# Mutating an antibody Fv against peptidase inhibitor I78

The target is peptidase inhibitor I78 from Tardibacter chloracetimidivorans.

Target sequence: MNRLAVLSVAGLLASCATASPPIPEPTGNCDASKGQFAVNQSYTVELAASVQESTGSRAMRVTRPGQAVTMDFRQDRVNVELDENDKIVRVTCG

Starting Fv, numbered sequentially along each chain: VH: EVQLVESGPALVKPTQTLTLTCSFSGFSVSKTYNYISWIRQPPGKALEWLALIRTGFESRYITYSSSLKTRLTISKDTSKSQVVLTMTNMDPVDTATYYCARRLFVYGGLNWGLELWGRGTLVTVSS VL: QPVLTQPPSASGTPGQRVTISCSGSSSNIGLGGVSWYQQVPGTAPKLLIYGDDERPSGVPDRFSGSKSATSASLAISGLQSEDEADYYCAALDTSLNEPRVFGGGTKLTVL

Predicted structure:
């Protein structure tokens, strides 16, 4: 009896707290150590997006073997390097 | 207070282009990352993912269902807090309820799901 | 056949424990990040489980998830009549490069 009453109250409270807050704005100071979870995994758009978010990066560059890239360094950019099989082999900042 | 609302035509003729809009309320899309997916469900059938776009700074991440990608275009209008999906060459088999959904973000990888869903909009494709 | 395979139906009686399976592969379920959705007919899906075994705020702890290298399971303990719904698993799939593939769904009947 008492457990049913508690469940009813808990159910009502639970239905009122539904949405998580938006993802916060990134710091813009890339920290590659926060993206190492993706190394050795197959690339997907969402895995790469998770790397960008976890590293606090405002920009991301995905590169494949033989792809030309700029020689600049950007503090706010994470680089996701793929092998020929679209496996992520390195996550670096710059 | 955070909601997604789908809008678009209830009826489309075969060969026409469908345009659906997902409108956000209760949050700003211009200064936060939001991952918006479109999902459809034909009557009595399973959920089918269609497209994904990220809204927010330097957001150019767009991907499409591999089987439908030649027919789909997704875009964003941050000034209106909207995401728009177009699907060309509609056919009666495309009759479905179309949902937009926002992913839950959890730090550190792939641990997320589609937490916030719109109510859906039924699109019937018929002469 | 869907990439993720679910039994088309399941059933149980009030108070019992029911499990719903989701069979896939190392290129999807094996990566982790499995999510589960409840859909009452005529309504939008509701997230029950994400990240294999995490519950979002507002989901009772009688719902639980688990996985192995190629399959996932949703368990519902203390089954209630309002649990009668369709249940879908979902996972990332790298062989299709798709952010979410859904299972075919399981209709749960509460007897």
């Amino acid at each position: 009896m008492n457990r049913l009453a508690v469940l009813s109250v808990a159910g009502l409270l639970a239905s009122c707290a539904t949405a998580s807050p938006p993802i916060p704005e990134p710091t813009g100071n890339c920290d590659a150590s926060k993206g190492q979870f993706a190394v050795n995994q197959s690339y997907t758009v969402e895995l790469a997006a998770s790397v960008q978010e976890s590293t606090g990066s405002r920009a991301m560059r995905v590169t494949r073997p033989g792809q030309a890239v700029t020689m600049d360094f950007r503090q706010d950019r994470v680089n996701v390097e793929l092998d020929e099989n679209d496996k992520i082999v390195r996550v670096t900042c710059g | 207070e955070v909601q997604l609302v789908e809008s678009g035509p209830a009826l489309v003729k075969p060969t026409q282009t469908l345009t659906l809009t997902c409108s956000f309320s209760g949050f700003s899309v211009s200064k936060t990352y939001n991952y918006i997916s479109w999902i459809r469900q034909p009557p009595g059938k399973a959920l089918e993912w269609l497209a994904l776009i990220r809204t927010g700074f330097e957001s150019r991440y767009i991907t499409y269902s591999s089987s439908l990608k030649t027919r789909l275009t997704i875009s964003k209008d941050t000034s209106k807090s909207q995401v728009v999906l177009t699907m060309t060459n509609m056919d009666p088999v495309d009759t479905a309820t179309y949902y937009c959904a926002r992913r839950l973000f959890v730090y550190g990888g792939l641990n997320w799901g589609l937490e916030l869903w719109g109510r859906g909009t039924l699109v019937t494709v018929s002469s | 056949q869907p990439v993720l395979t679910q039994p088309p139906s399941a059933s149980g009686t009030p108070g019992q424990r029911v499990t719903i399976s989701c069979s896939g592969s190392s290129s999807n379920i094996g990566l982790g990040g499995v999510s589960w959705y409840q859909q009452v007919p005529g309504t939008a899906p509701k997230l029950l489980i994400y990240g294999d075994d995490e519950r979002p705020s507002g989901v009772p702890d009688r719902f639980s998830g688990s996985k192995s290298a190629t399959s996932a399971s949703l368990a519902i303990s203390g089954l209630q009549s309002e649990d009668e719904a369709d249940y879908y698993c979902a996972a990332l799939d790298t062989s299709l490069n798709e952010p979410r593939v859904f299972g075919g769904g399981t209709k749960l009947t509460v007897l």

All structures and changes in binding described here are computed predictions, not laboratory measurements.

## Round 1: VH G109N

The mutation VH G109N, in CDR-H3, leaves computed binding about level, so the starting design remains the reference. Asparagine adds a polar side chain where glycine has none, but neither design is placed reliably on the target, so their contacts cannot be compared.

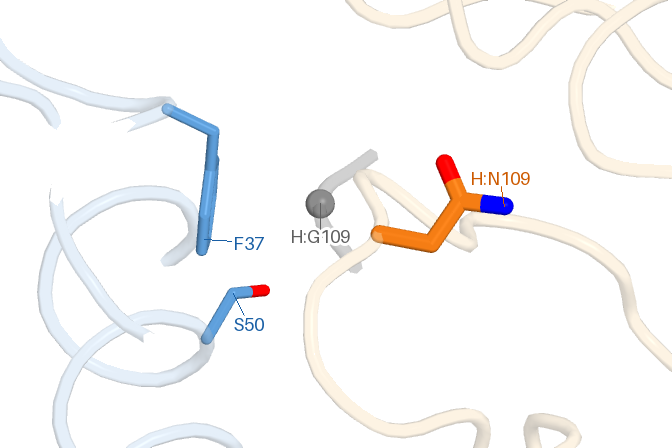
VH G109N, with the old residue in gray, the new side chain in orange, and target Phe37 and Ser50 in blue. Only one of the repeated predictions is pictured each time, with dashes for its possible hydrogen bonds; the text follows the consensus of the predictions, so the two can differ.

## Round 2: VH F105I

VH F105I, also in CDR-H3, is predicted to weaken binding and is dropped. Isoleucine keeps the position hydrophobic but gives up the aromatic ring. With the binding mode still uncertain, the loss cannot be traced to a contact.

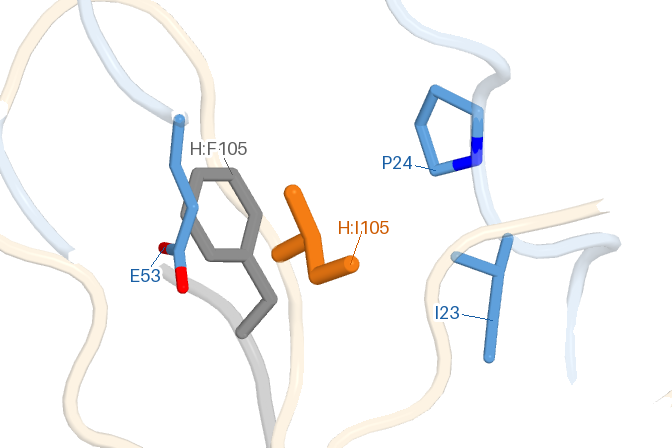
VH F105I with target Ile23, Pro24 and Glu53.

## Round 3: VH F105D and VL L31F

Together, VH F105D and VL L31F come out behind in the prediction, and neither is kept. The first puts a charge in CDR-H3, and the second enlarges a hydrophobic residue in CDR-L1. A preference for phenylalanine at VH 105 would fit this round and the previous one, but the mutations are not separated and the placement remains unreliable.

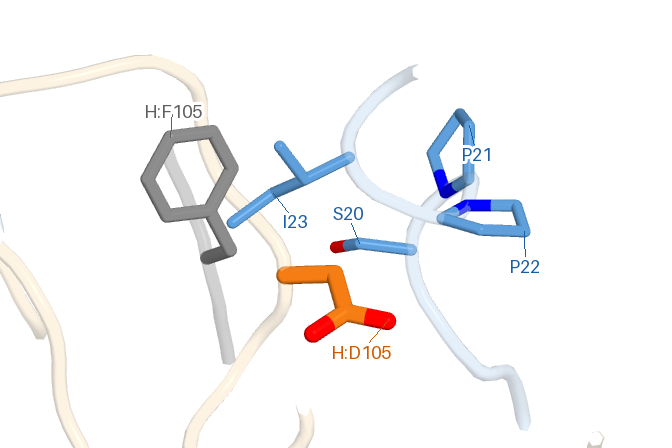
VH F105D with target Ser20, Pro21, Pro22 and Ile23, the old binder overlaid on the new pose.

## Round 4: VH R103G

Computed binding goes down with VH R103G, so the arginine stays. Glycine removes a positive charge and may loosen CDR-H3, though there is no dependable complex to show whether either effect matters.

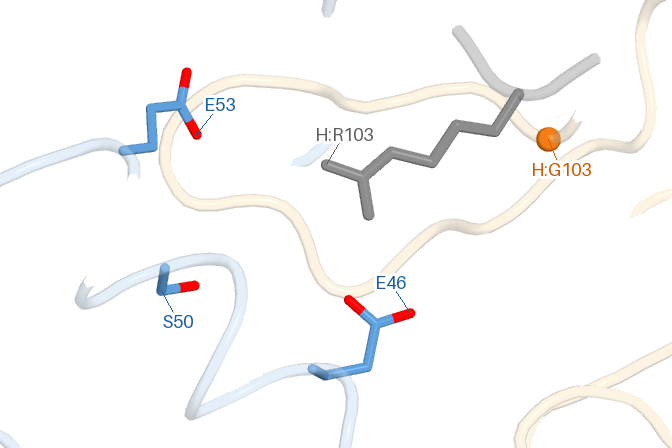
VH R103G with target Glu46, Ser50 and Glu53.

## Round 5: VH R102L

VH R102L makes little difference to the prediction and is not adopted. This CDR-H3 arginine seems replaceable by a hydrophobic residue, although the position of the Fv on the target is still unresolved.

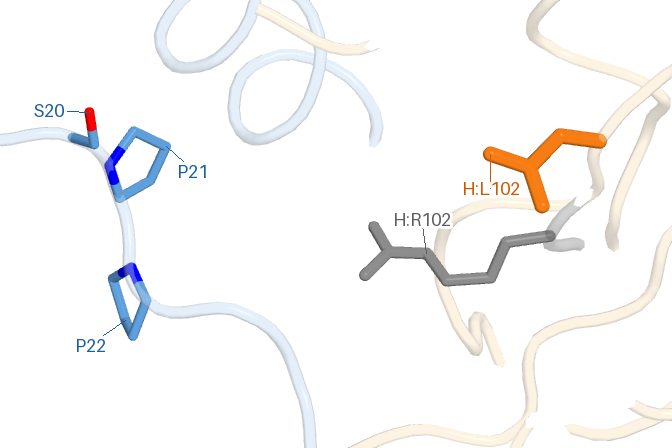
VH R102L with target Ser20, Pro21 and Pro22.

## Round 6: VL T94Q

VL T94Q, in CDR-L3, is predicted to strengthen binding, and this design becomes the reference. A credible pose emerges, with VL Gln94 resting against target Thr44. The longer polar side chain may help settle the loop there, but the threonine has no trustworthy earlier contacts for comparison.

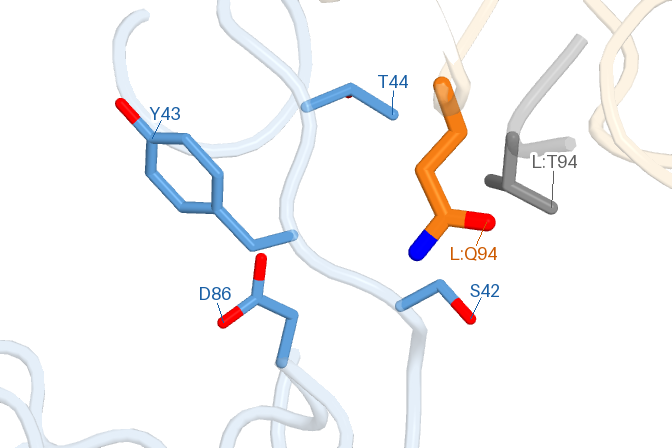
VL T94Q with target Ser42, Tyr43, Thr44 and Asp86.

## Round 7: VH Y35E

With VH Y35E, in CDR-H1, computed binding falls sharply, and the mutation is discarded. In the reference, VH Tyr35 lies against Ala49 on a target helix; with glutamate, the complex is no longer well defined. A carboxylate is probably a poor cover for alanine's methyl group, especially with acidic target Glu46 and Glu53 a helical turn to either side.

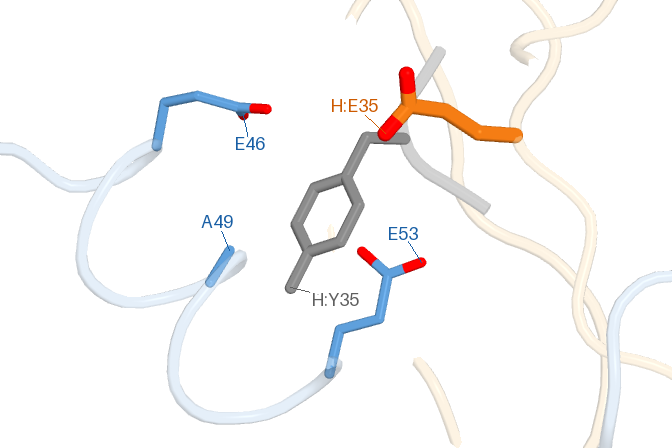
VH Y35E with target Glu46, Ala49 and Glu53.

## Round 8: VH R60E

The CDR-H2 charge reversal VH R60E comes out ahead in the prediction and joins VL T94Q in the reference. Neither the arginine nor the glutamate touches the target consistently, so direct contacts do not explain the gain. Elsewhere, VH Tyr107 now meets target Glu53, which suggests an indirect effect.

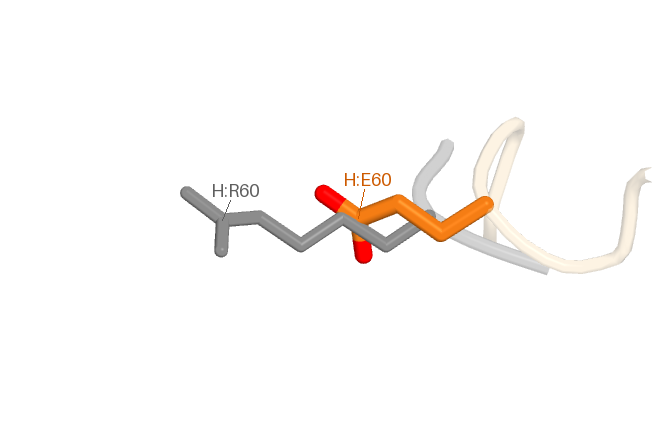
VH R60E, with no target residue near enough to be drawn.

## Round 9: VH G56V and VL Q94T

Combining VH G56V with the reversion VL Q94T sends computed binding up by a large margin. Both are kept, so the new reference differs from the start by VH G56V and VH R60E.

In CDR-H2, VH Gly56 has no stable partner, whereas Val56 sits against target Gln52 and Glu53 and hydrogen-bonds to Gln52 through its backbone. VL residue 94 touches target Thr44 as either glutamine or threonine. The Fv also moves: VH Arg54 gains a salt bridge to target Glu46, contact with Ala49 and a hydrogen bond to Ser50, while VH Thr32, Tyr33 and Tyr35 release target Ile23, Ser57 and Ala49, respectively. Valine may seat CDR-H2 along the helix, but this round alone cannot divide the credit.

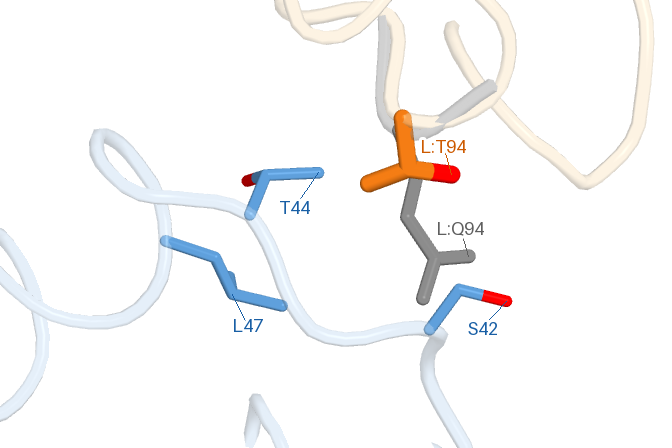
VL Q94T with target Ser42, Thr44 and Leu47, the old binder overlaid on the new pose.

## Round 10: VH R54N

VH R54N, in CDR-H2, is predicted to weaken binding greatly and is rejected. The arginine forms salt bridges with target Glu46 and Glu53, covers Ala49 and hydrogen-bonds to Ser50. Asparagine holds no lasting contact, plausibly because it is short and polar. The pose changes, and VH Val56 loses target Gln52 and Glu53. New contacts from VH Thr32 to target Ile23 and Pro24, and from VH Tyr33 to target Gln52, apparently do not compensate.

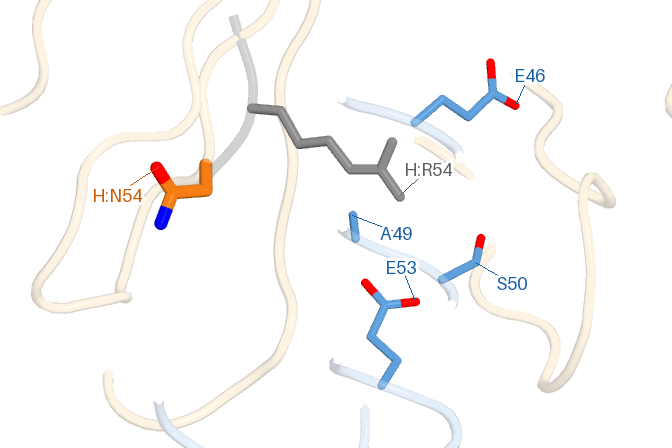
VH R54N with target Glu46, Ala49, Ser50 and Glu53.

## Round 11: VH L104H

The CDR-H3 mutation VH L104H comes out behind in the prediction and is set aside. Leucine only grazes target Ile23, while histidine lies against target Leu7 in an altered pose. VL Asn97 gains hydrogen bonds to target Thr44 and the Glu46 backbone, but VH Arg54, Tyr61 and Phe105 lose target Ser50, Val45 and Pro21, respectively. The cost may lie in this wider rearrangement.

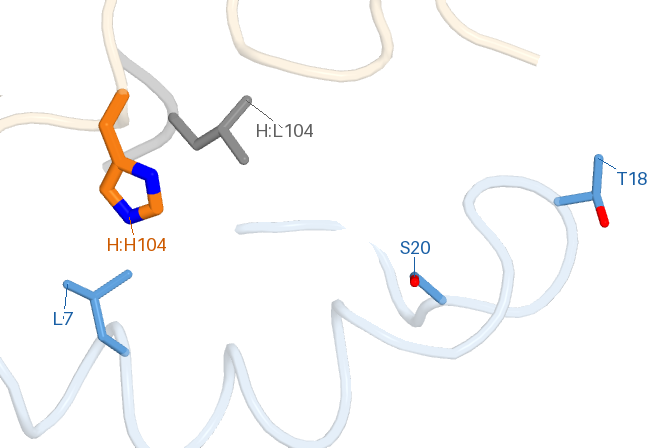
VH L104H with target Leu7, Thr18 and Ser20.

## Round 12: VH R54L

Computed binding holds roughly steady with VH R54L, and the reference keeps its arginine. Leucine gives up the salt bridges and hydrogen bond but still covers target Ala49. Meanwhile, VL Arg100 pairs with target Glu46, and VH Thr63 meets target Val45. Set beside the asparagine result, this suggests that nonpolar contact with Ala49 matters more than charge at VH 54, at least when another residue can partner Glu46.

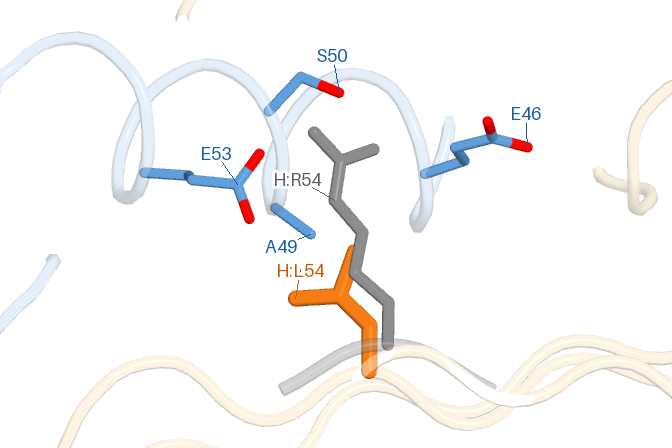
VH R54L with target Glu46, Ala49, Ser50 and Glu53.

## Round 13: VH V56G

The reversion VH V56G falls far behind in the prediction, so valine stays. Glycine loses the contacts with target Gln52 and Glu53, and the Fv shifts. VH Arg54 trades target Glu46 and Ser50 for Gln52, and VH Phe57 leaves target Gly28, while VH Phe105 and Glu115 pick up target Ile23 and Ser20, respectively.

Because VL Thr94 is unchanged, this round isolates VH Val56 as a major contributor. Glycine could in principle make the same backbone hydrogen bond, so valine probably helps through its packing and its stiffer backbone.

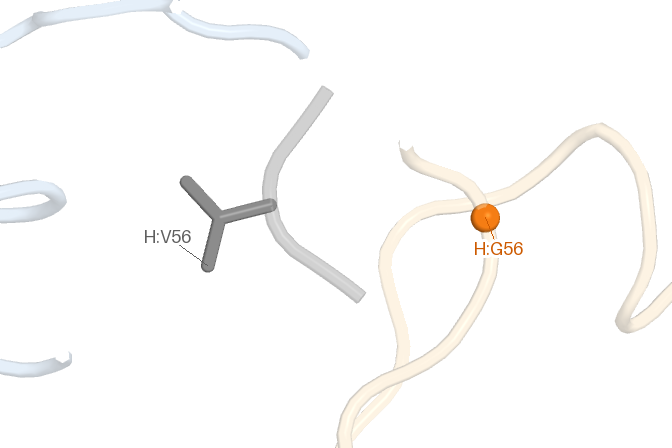
VH V56G, the old binder overlaid on the new pose, with no target residue near enough to be drawn.

## Round 14: VH F27R and VL N97T

VH F27R and VL N97T together leave predicted binding essentially unchanged and are not carried forward. VH residue 27, in CDR-H1, has no persistent target contact in either form. In CDR-L3, VL Asn97 touches target Thr44 and hydrogen-bonds to the Val45 backbone, whereas threonine does neither. The pose moves, and VH Phe105 leaves target Pro21. These contacts appear dispensable, unless the two mutations offset each other.

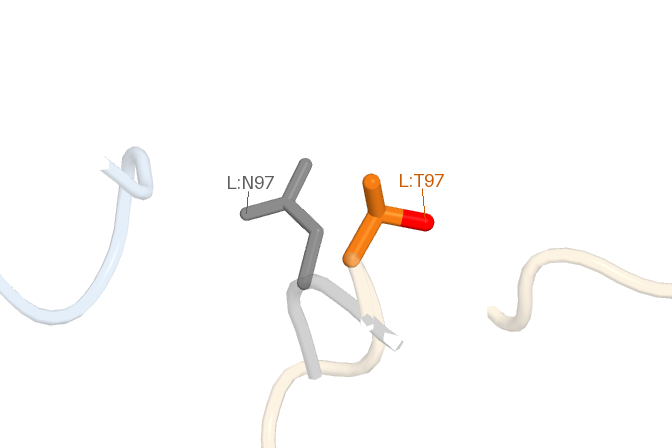
VL N97T, the old binder overlaid on the new pose, with no target residue near enough to be drawn.

## Round 15: VL T94S

Computed binding goes down with VL T94S, and threonine is retained. Serine only brushes target Thr44, against which threonine packs, and the accompanying shift separates VH Phe105 from target Pro21. Since glutamine also reaches Thr44, the position seems to need more bulk than serine offers.

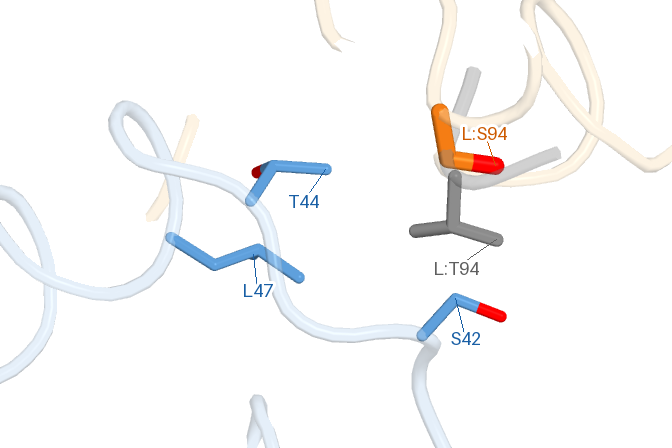
VL T94S with target Ser42, Thr44 and Leu47.

## What the target wants from a binder

The best design is the reference from round 9, carrying VH G56V and VH R60E. It is predicted to bind far better than the start, with moderate confidence in the modelled interface.

Final sequence: VH: EVQLVESGPALVKPTQTLTLTCSFSGFSVSKTYNYISWIRQPPGKALEWLALIRTVFESEYITYSSSLKTRLTISKDTSKSQVVLTMTNMDPVDTATYYCARRLFVYGGLNWGLELWGRGTLVTVSS VL: QPVLTQPPSASGTPGQRVTISCSGSSSNIGLGGVSWYQQVPGTAPKLLIYGDDERPSGVPDRFSGSKSATSASLAISGLQSEDEADYYCAALDTSLNEPRVFGGGTKLTVL

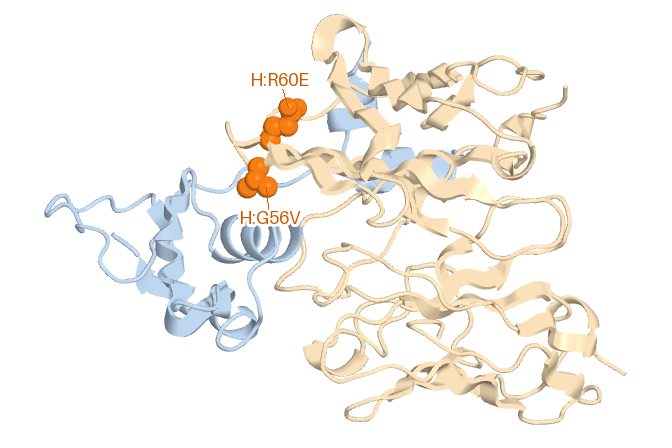
The final complex, with the target in pale blue, the binder in pale orange, and the side chains from VH G56V and VH R60E as orange spheres.

The predictions favor a binder that lays CDR-H2 along the target's helical stretch from Val45 to Ser54. At VH 56, valine is strongly preferred to glycine for engaging target Gln52 and Glu53. VH 54 appears to need a side chain that can cover target Ala49, as arginine and leucine both do. At VL 94, threonine supplies enough bulk to meet target Thr44. Glutamate is favored over arginine at VH 60, although it has no steady contact.

Around these positions, the model pairs VH Arg103 with target Glu53 and VH Glu58 with target Arg58. Aromatic rings supply further packing, with VH Phe57 on target Pro26, Gly28, Ser57 and Arg58, and VH Tyr61 on target Val45, Ala49 and Met60. None of these residues is tested by mutation in the final pose.

The changes most strongly disfavored in the predictions are a return to glycine at VH 56, asparagine at VH 54 and, in an earlier pose, glutamate at VH 35. Histidine at VH 104 and serine at VL 94 also lower computed binding, as do glycine at VH 103 and isoleucine at VH 105 in the starting design.